A helical minibinder against ribosomal protein S24

The target was eumetazoan 40S ribosomal protein S24: MADGTATIRTRKFLTNRLLQRKQMVVDVLHPGRPNVSKAEIREKLAKVYKTTADVIFCFGFKTAYGGGRSTGFALIYDSLDFAKKFETKVSLNQTWSL

The starting point was a 90-residue minibinder: GLEELVDALFRLDRRFVRLMDDPAADLRRIRRLLERIEREADRVLDRFEREHDSPEAIAEARRLVREFKVELRQLFAEFEAVWGGDHHHQ

Computed backbone of the complex, before any changes:
Amino acid sequence: MADGTATIRTRKFLTNRLLQRKQMVVDVLHPGRPNVSKAEIREKLAKVYKTTADVIFCFGFKTAYGGGRSTGFALIYDSLDFAKKFETKVSLNQTWSL
Amino acid sequence: GLEELVDALFRLDRRFVRLMDDPAADLRRIRRLLERIEREADRVLDRFEREHDSPEAIAEARRLVREFKVELRQLFAEFEAVWGGDHHHQ
Repeated sequence: MADGTATIRTRKFLTNRLLQRKQMVVDVLHPGRPNVSKAEIREKLAKVYKTTADVIFCFGFKTAYGGGRSTGFALIYDSLDFAKKFETKVSLNQTWSL
Repeated sequence: GLEELVDALFRLDRRFVRLMDDPAADLRRIRRLLERIEREADRVLDRFEREHDSPEAIAEARRLVREFKVELRQLFAEFEAVWGGDHHHQ
């Protein structure tokens, strides 16, 4: 198939039982594409881990020298209630304020 | 009770993760926050130990705070390995 599709790989997978989340390093392979959005990464991770994007948080992404590969981090919470507990104030205020 | 202790640890973790997502933050600033968070977690435990006298509850609180600190340092170590491996190159 065509090689324009972004591919997700995860490594250094850890389960944080206290905070009820999974934590991992995420590699994104995107040859021939500009940066892949956090939204797309969250959706791809949701498919891989059979959950929804709203319990997934991505941060710290940087594109490798030469392009086509990016590395960052993801947190996948066990439930939406836990995810809301750990969301940033900006995201929570904008989403849940009346 | 232990629920209040866990809630305090959740708030400390949120501060840490938020700084790791800040594009202006560097590894030195994030490390300093980690150290502050560890001291704050110790204070949360100290308060719990003064307010409770159940050996079982105190043992669980100590375990939770220890696990919290281990997990935070593991997350930071992975972040440092990915983004900060170029310390003091000459």

Binder helix 1 lay against the target's hydrophobic Leu18, Leu19, Phe59, Phe82 and Phe86, while its Asp7, Asp13 and Asp21 formed salt bridges with target Lys85, Arg21 and Lys38, respectively. Binder helix 3 crossed the strands bearing target Val25 and Phe73, with Lys12 and Lys62 in adjoining loops.

All structures and binding effects described here were computed, not measured. Each design was made from, and compared with, the best one so far, called the incumbent.

The first substitution, L9G, removed a helix 1 side chain that only grazed target Leu18. When it was introduced, predicted binding was essentially unchanged, and the starting design remained the incumbent. The glycine brushed target Leu18 and Leu19, and the leucine had apparently contributed little directly.

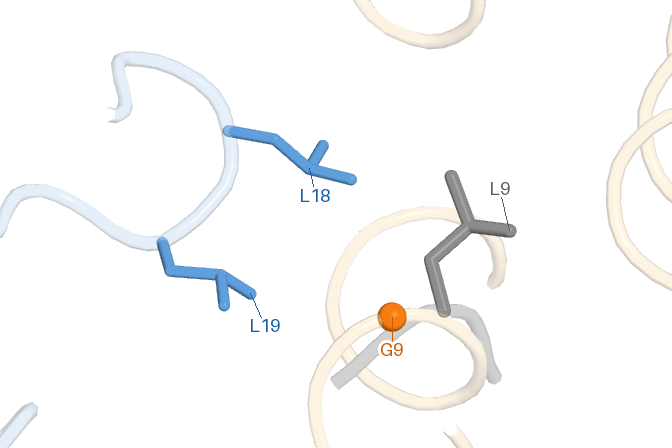
L9G beside target Leu18 and Leu19, with the old side chain gray, the new residue orange and the target's residues blue. Each close-up shows one of several predicted models, with close polar atoms joined by dashes; the discussion ignores those that don't recur across predictions.

E78R reversed the charge of a helix 3 glutamate that rested against target Lys12. Should the binder carry it, affinity was expected to fall, so it was dropped. The arginine hydrogen-bonded to the backbone of target Lys12 and reached Leu14, but a positive charge beside a lysine may have cost more than these contacts returned.

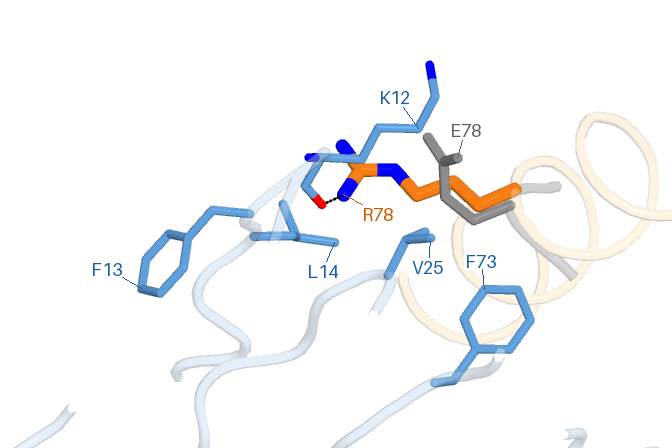
E78R with target Lys12, Leu14, Val25 and Phe73.

M20Q, E78P and W83D came together. The methionine had touched target Phe59, the glutamate Lys12, and the tryptophan Gly60 and Lys62. As for this combination, the binder ended up far worse in predicted binding, and the incumbent stood. No reliable bound arrangement emerged. Proline can break a helix, and the other substitutions removed hydrophobic surface, so any of them could have been responsible.

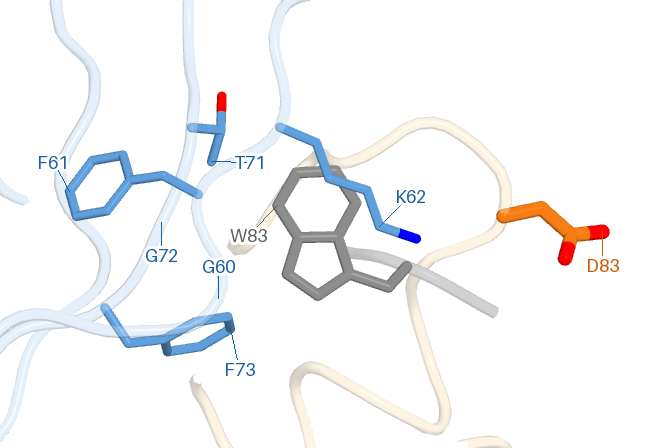
W83D, laid onto the earlier design's pose, near target Gly60, Lys62 and Phe73.

Next came D13N, R18Q and E78L. Binder Asp13 had touched target Leu19 and paired with Arg21, while the arginine had skimmed target Thr88 and the glutamate had met Lys12. The set yielded a binder modelled to grip less firmly, and was discarded. The leucine added contacts with target Leu14, Val25 and Phe73, but the asparagine offered Arg21 only a hydrogen bond. Losing the salt bridge was a plausible cause.

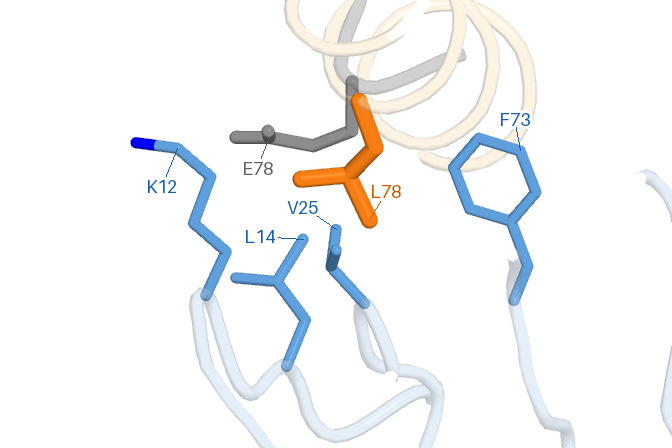
E78L among target Lys12, Leu14, Val25 and Phe73.

F10Y, R31E and E78M replaced a phenylalanine lodged among target Leu19, Phe82, Lys85 and Phe86, a helix 2 arginine without lasting target contact, and the glutamate beside target Lys12. When they were introduced, computed binding hardly moved, and none was kept. The methionine spread across the target's strands and the tyrosine hydrogen-bonded to the backbone of target Phe86. However, the ring left Phe82 and Lys85, and binder Trp83 lost target Gly60, so gains and losses may have cancelled.

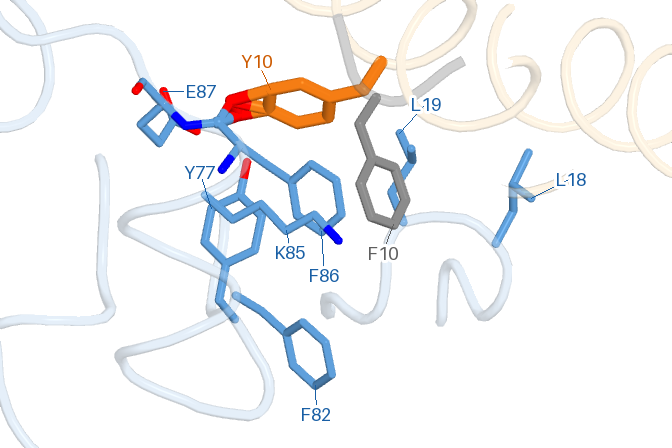
F10Y with target Leu19, Phe82, Lys85 and Phe86.

W83F shrank the helix 3 tryptophan that lay against target Gly60 and Lys62 and hydrogen-bonded to the Gly60 backbone. Should the binder carry it, affinity was predicted to rise, and this design became the incumbent. The phenylalanine gave up the hydrogen bond, kept target Lys62 and gained Phe73. The smaller ring probably fitted better against this aromatic neighbour.

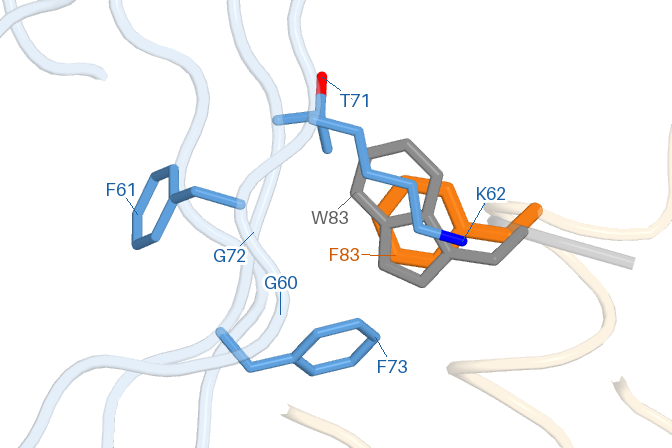
W83F beside target Gly60, Lys62 and Phe73.

F10H, R14K and D21P all fell in helix 1. The phenylalanine had touched target Leu19 and Lys85, the arginine Phe86 and the Lys85 backbone, and the aspartate Lys38, Phe59 and the Gly60 backbone. As for this set, the binder ended up with weaker predicted binding, and the incumbent stayed. The pose shifted, with the histidine hydrogen-bonding to the backbone of target Leu18, the lysine making only glancing contact and the proline nothing steady. The lost salt bridge and a proline in the helix may both have contributed.

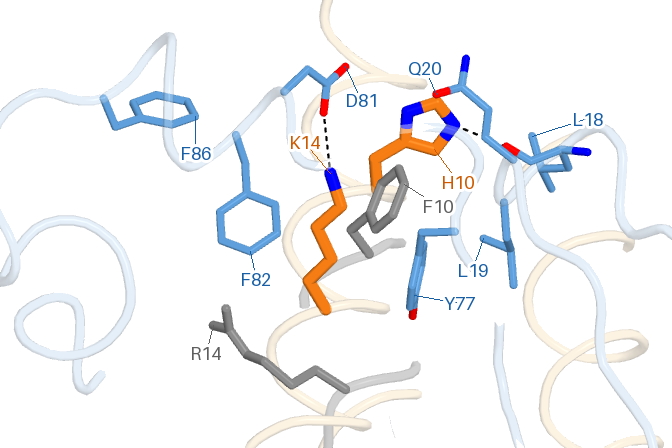
F10H and R14K with target Leu18, Leu19, Gln20, Tyr77 and Phe82.

L9N put a polar amide in place of the leucine that grazed target Leu18. It yielded a binder predicted to grip far less firmly, with no dependable pose, and was rejected. The contacts did not explain this. Since glycine had been tolerated, the cause was perhaps something particular to asparagine rather than the loss of leucine.

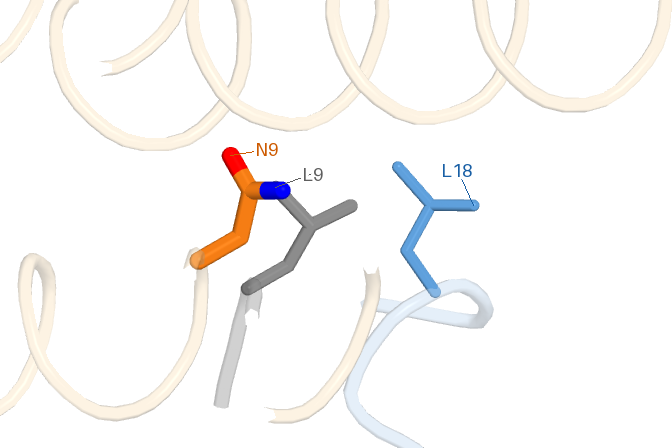
L9N near target Leu18.

F10E, E78L and F83W altered the residues that met, respectively, target Leu19 and Lys85, target Lys12, and target Lys62 and Phe73. When they entered the incumbent, modelled binding weakened, and they were dropped. The leucine covered the strands broadly, but the new glutamate found no stable partner and the restored tryptophan touched only target Lys62. Lost hydrophobic packing at binder positions 10 and 83 probably outweighed any gain.

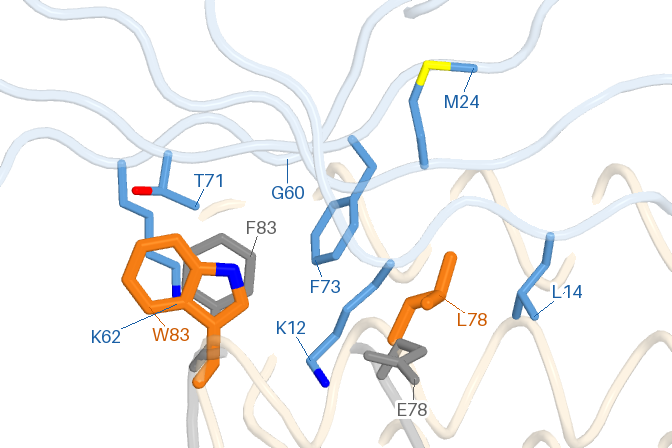
E78L and F83W with target Lys12, Leu14, Met24, Lys62 and Phe73.

D13W and E71T replaced the aspartate engaged with target Leu19 and Arg21 and a helix 3 glutamate lying against target Asn16. Should the binder carry both, affinity was expected to fall steeply, so neither was kept. The binder could not be placed with confidence. A bulky ring in place of a salt bridge was a likely culprit, although the threonine could not be cleared.

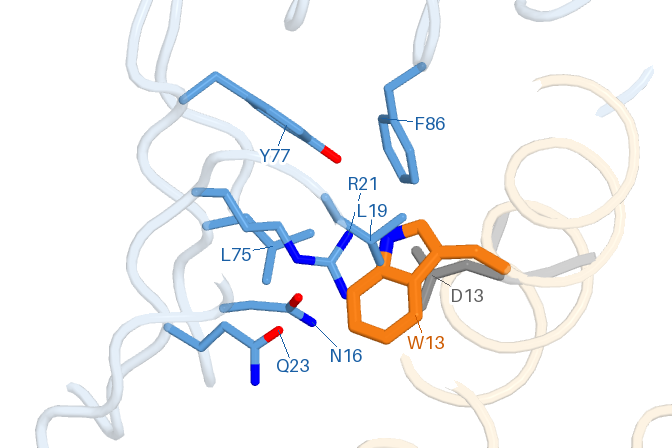
D13W, laid onto the earlier design's pose, near target Leu19, Arg21 and Tyr77.

L64K and F79Y changed helix 3 residues that touched target Leu18 and Phe73, respectively. The pair yielded a binder computed to grip more firmly, which became the incumbent. Both contacts survived, and the tyrosine added a hydrogen bond to target Lys62. A hydroxyl plausibly suited this border between aromatic and charged surface, though neither substitution was tested alone.

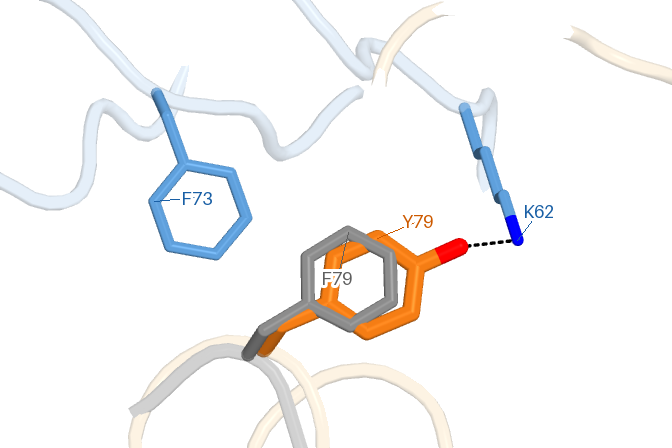
F79Y with target Lys62 and Phe73.

R14K shortened a helix 1 arginine that now only skimmed target Phe86, Thr88 and Ser91. As for this substitution, the binder was predicted to bind about as well as before, and the arginine stayed. The lysine settled against target Phe86 with the charge conserved, apparently too small a change to matter.

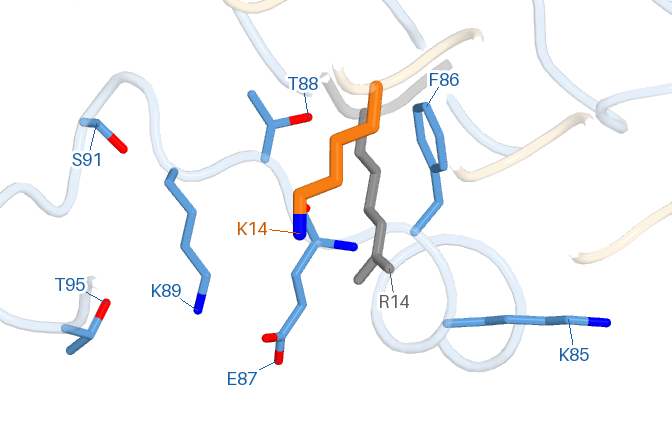
R14K near target Phe86, Thr88 and Ser91.

F10M, R18E and E71Q followed. In the incumbent, the phenylalanine touched only target Leu19, the arginine hydrogen-bonded to Ser91, and the glutamate lay against Asn16. When these were introduced, predicted binding improved, and all three were carried forward. The methionine reached target Leu19, Lys85 and Phe86, the glutamine kept Asn16, and binder Glu18 had no regular partner. A flexible hydrophobic chain may have fitted better than the ring, but its share was not isolated.

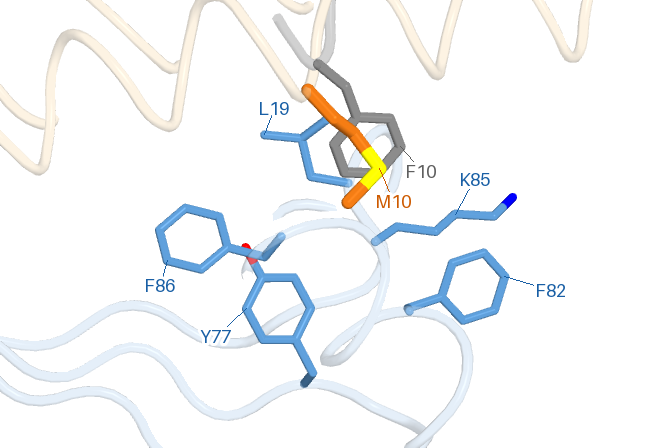
F10M among target Leu19, Phe82, Lys85 and Phe86.

V17I enlarged a helix 1 valine that sat against target Phe59 and Phe86. It yielded a binder modelled to grip about as firmly as the incumbent, and was not adopted. The isoleucine kept both contacts and added target Leu75, suggesting room for the extra carbon but little reward.

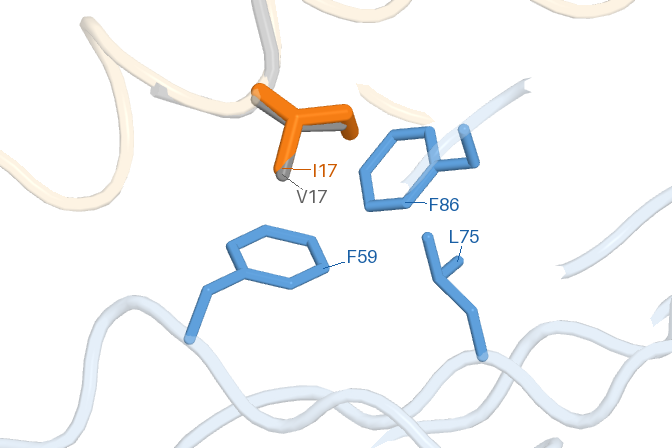
V17I with target Phe59, Leu75 and Phe86.

R14K, F16L and E78M were then combined. The arginine now lay along target Phe86, Thr88 and Lys89 and hydrogen-bonded to the Val90 backbone. Binder Phe16 had no lasting contact, and the glutamate still met target Lys12. Should the binder carry all three, affinity was predicted to rise, and this design became the incumbent. The lysine touched target Phe86 and Val90 and hydrogen-bonded to the Phe86 backbone, while the methionine covered target Leu14, Gln23, Met24, Val25 and Phe73. Burying that largely hydrophobic patch was a plausible reason. Yet R14K alone and an earlier set containing E78M had both been neutral, so context probably mattered.

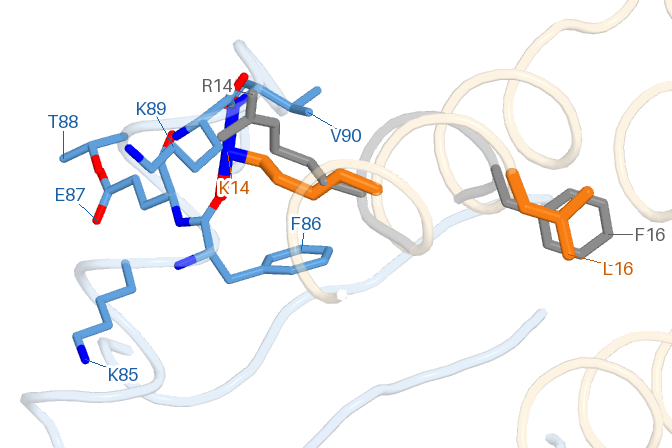
R14K and F16L with target Phe86, Thr88, Lys89 and Val90.

E67Q neutralized a helix 3 glutamate in slight contact with target Leu18. As for this substitution, computed binding ended up about the same, and the incumbent stood. The glutamine rested more fully on Leu18, but charge at this position seemed to count for little.

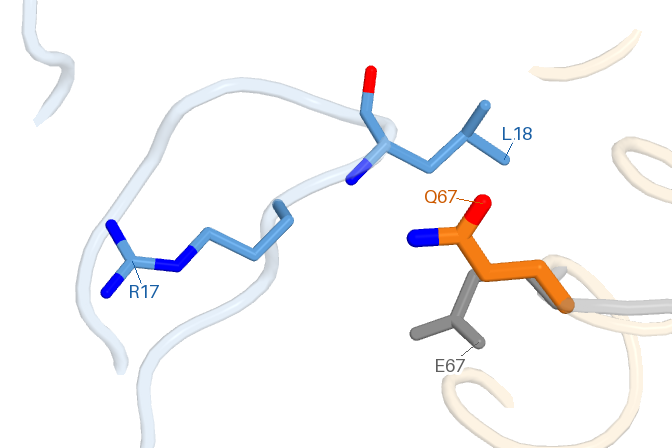
E67Q beside target Arg17 and Leu18.

The best design overall carried F10M, R14K, F16L, R18E, L64K, E71Q, E78M, F79Y and W83F. It was predicted to bind far better than the starting design, through a confidently modelled interface.

Its sequence was: GLEELVDALMRLDKRLVELMDDPAADLRRIRRLLERIEREADRVLDRFEREHDSPEAIAEARRKVREFKVQLRQLFAMYEAVFGGDHHHQ

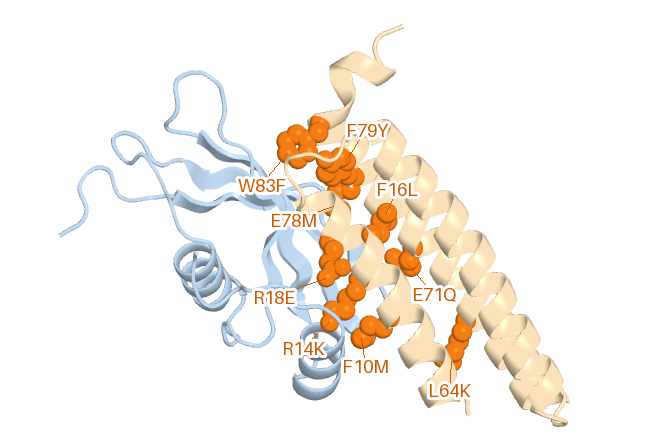
The whole final complex, with the target pale blue, the binder pale orange and the side chains that differ from the start as orange spheres.

On binder helix 1, the predictions favored hydrophobic side chains flanked by acids. Met10, Val17 and Met20 covered target Leu19, Phe59, Phe82 and Phe86, with binder Lys14 alongside. Binder Glu3 and Asp7 paired with target Lys85, Asp13 with target Arg21, and Asp21 with target Lys38. On helix 3, they favored methionine at 78 and valine at 82 over the target's strands, with tyrosine at 79 and phenylalanine rather than tryptophan at 83 against target Phe73. Only the gain at 83 was traced to a single substitution. Binder Lys64 and Phe68 covered target Leu18, and binder Gln71 met target Asn16.

The predictions argued against asparagine at binder position 9 and arginine at 78. Less directly, since the evidence came from combinations, they disfavored histidine or glutamate at 10, aspartate at 83, proline in either contact helix, and the loss of Asp13 or Asp21. Added contacts alone did not ensure better predicted binding, and the designs that advanced refined their packing while keeping the salt bridges.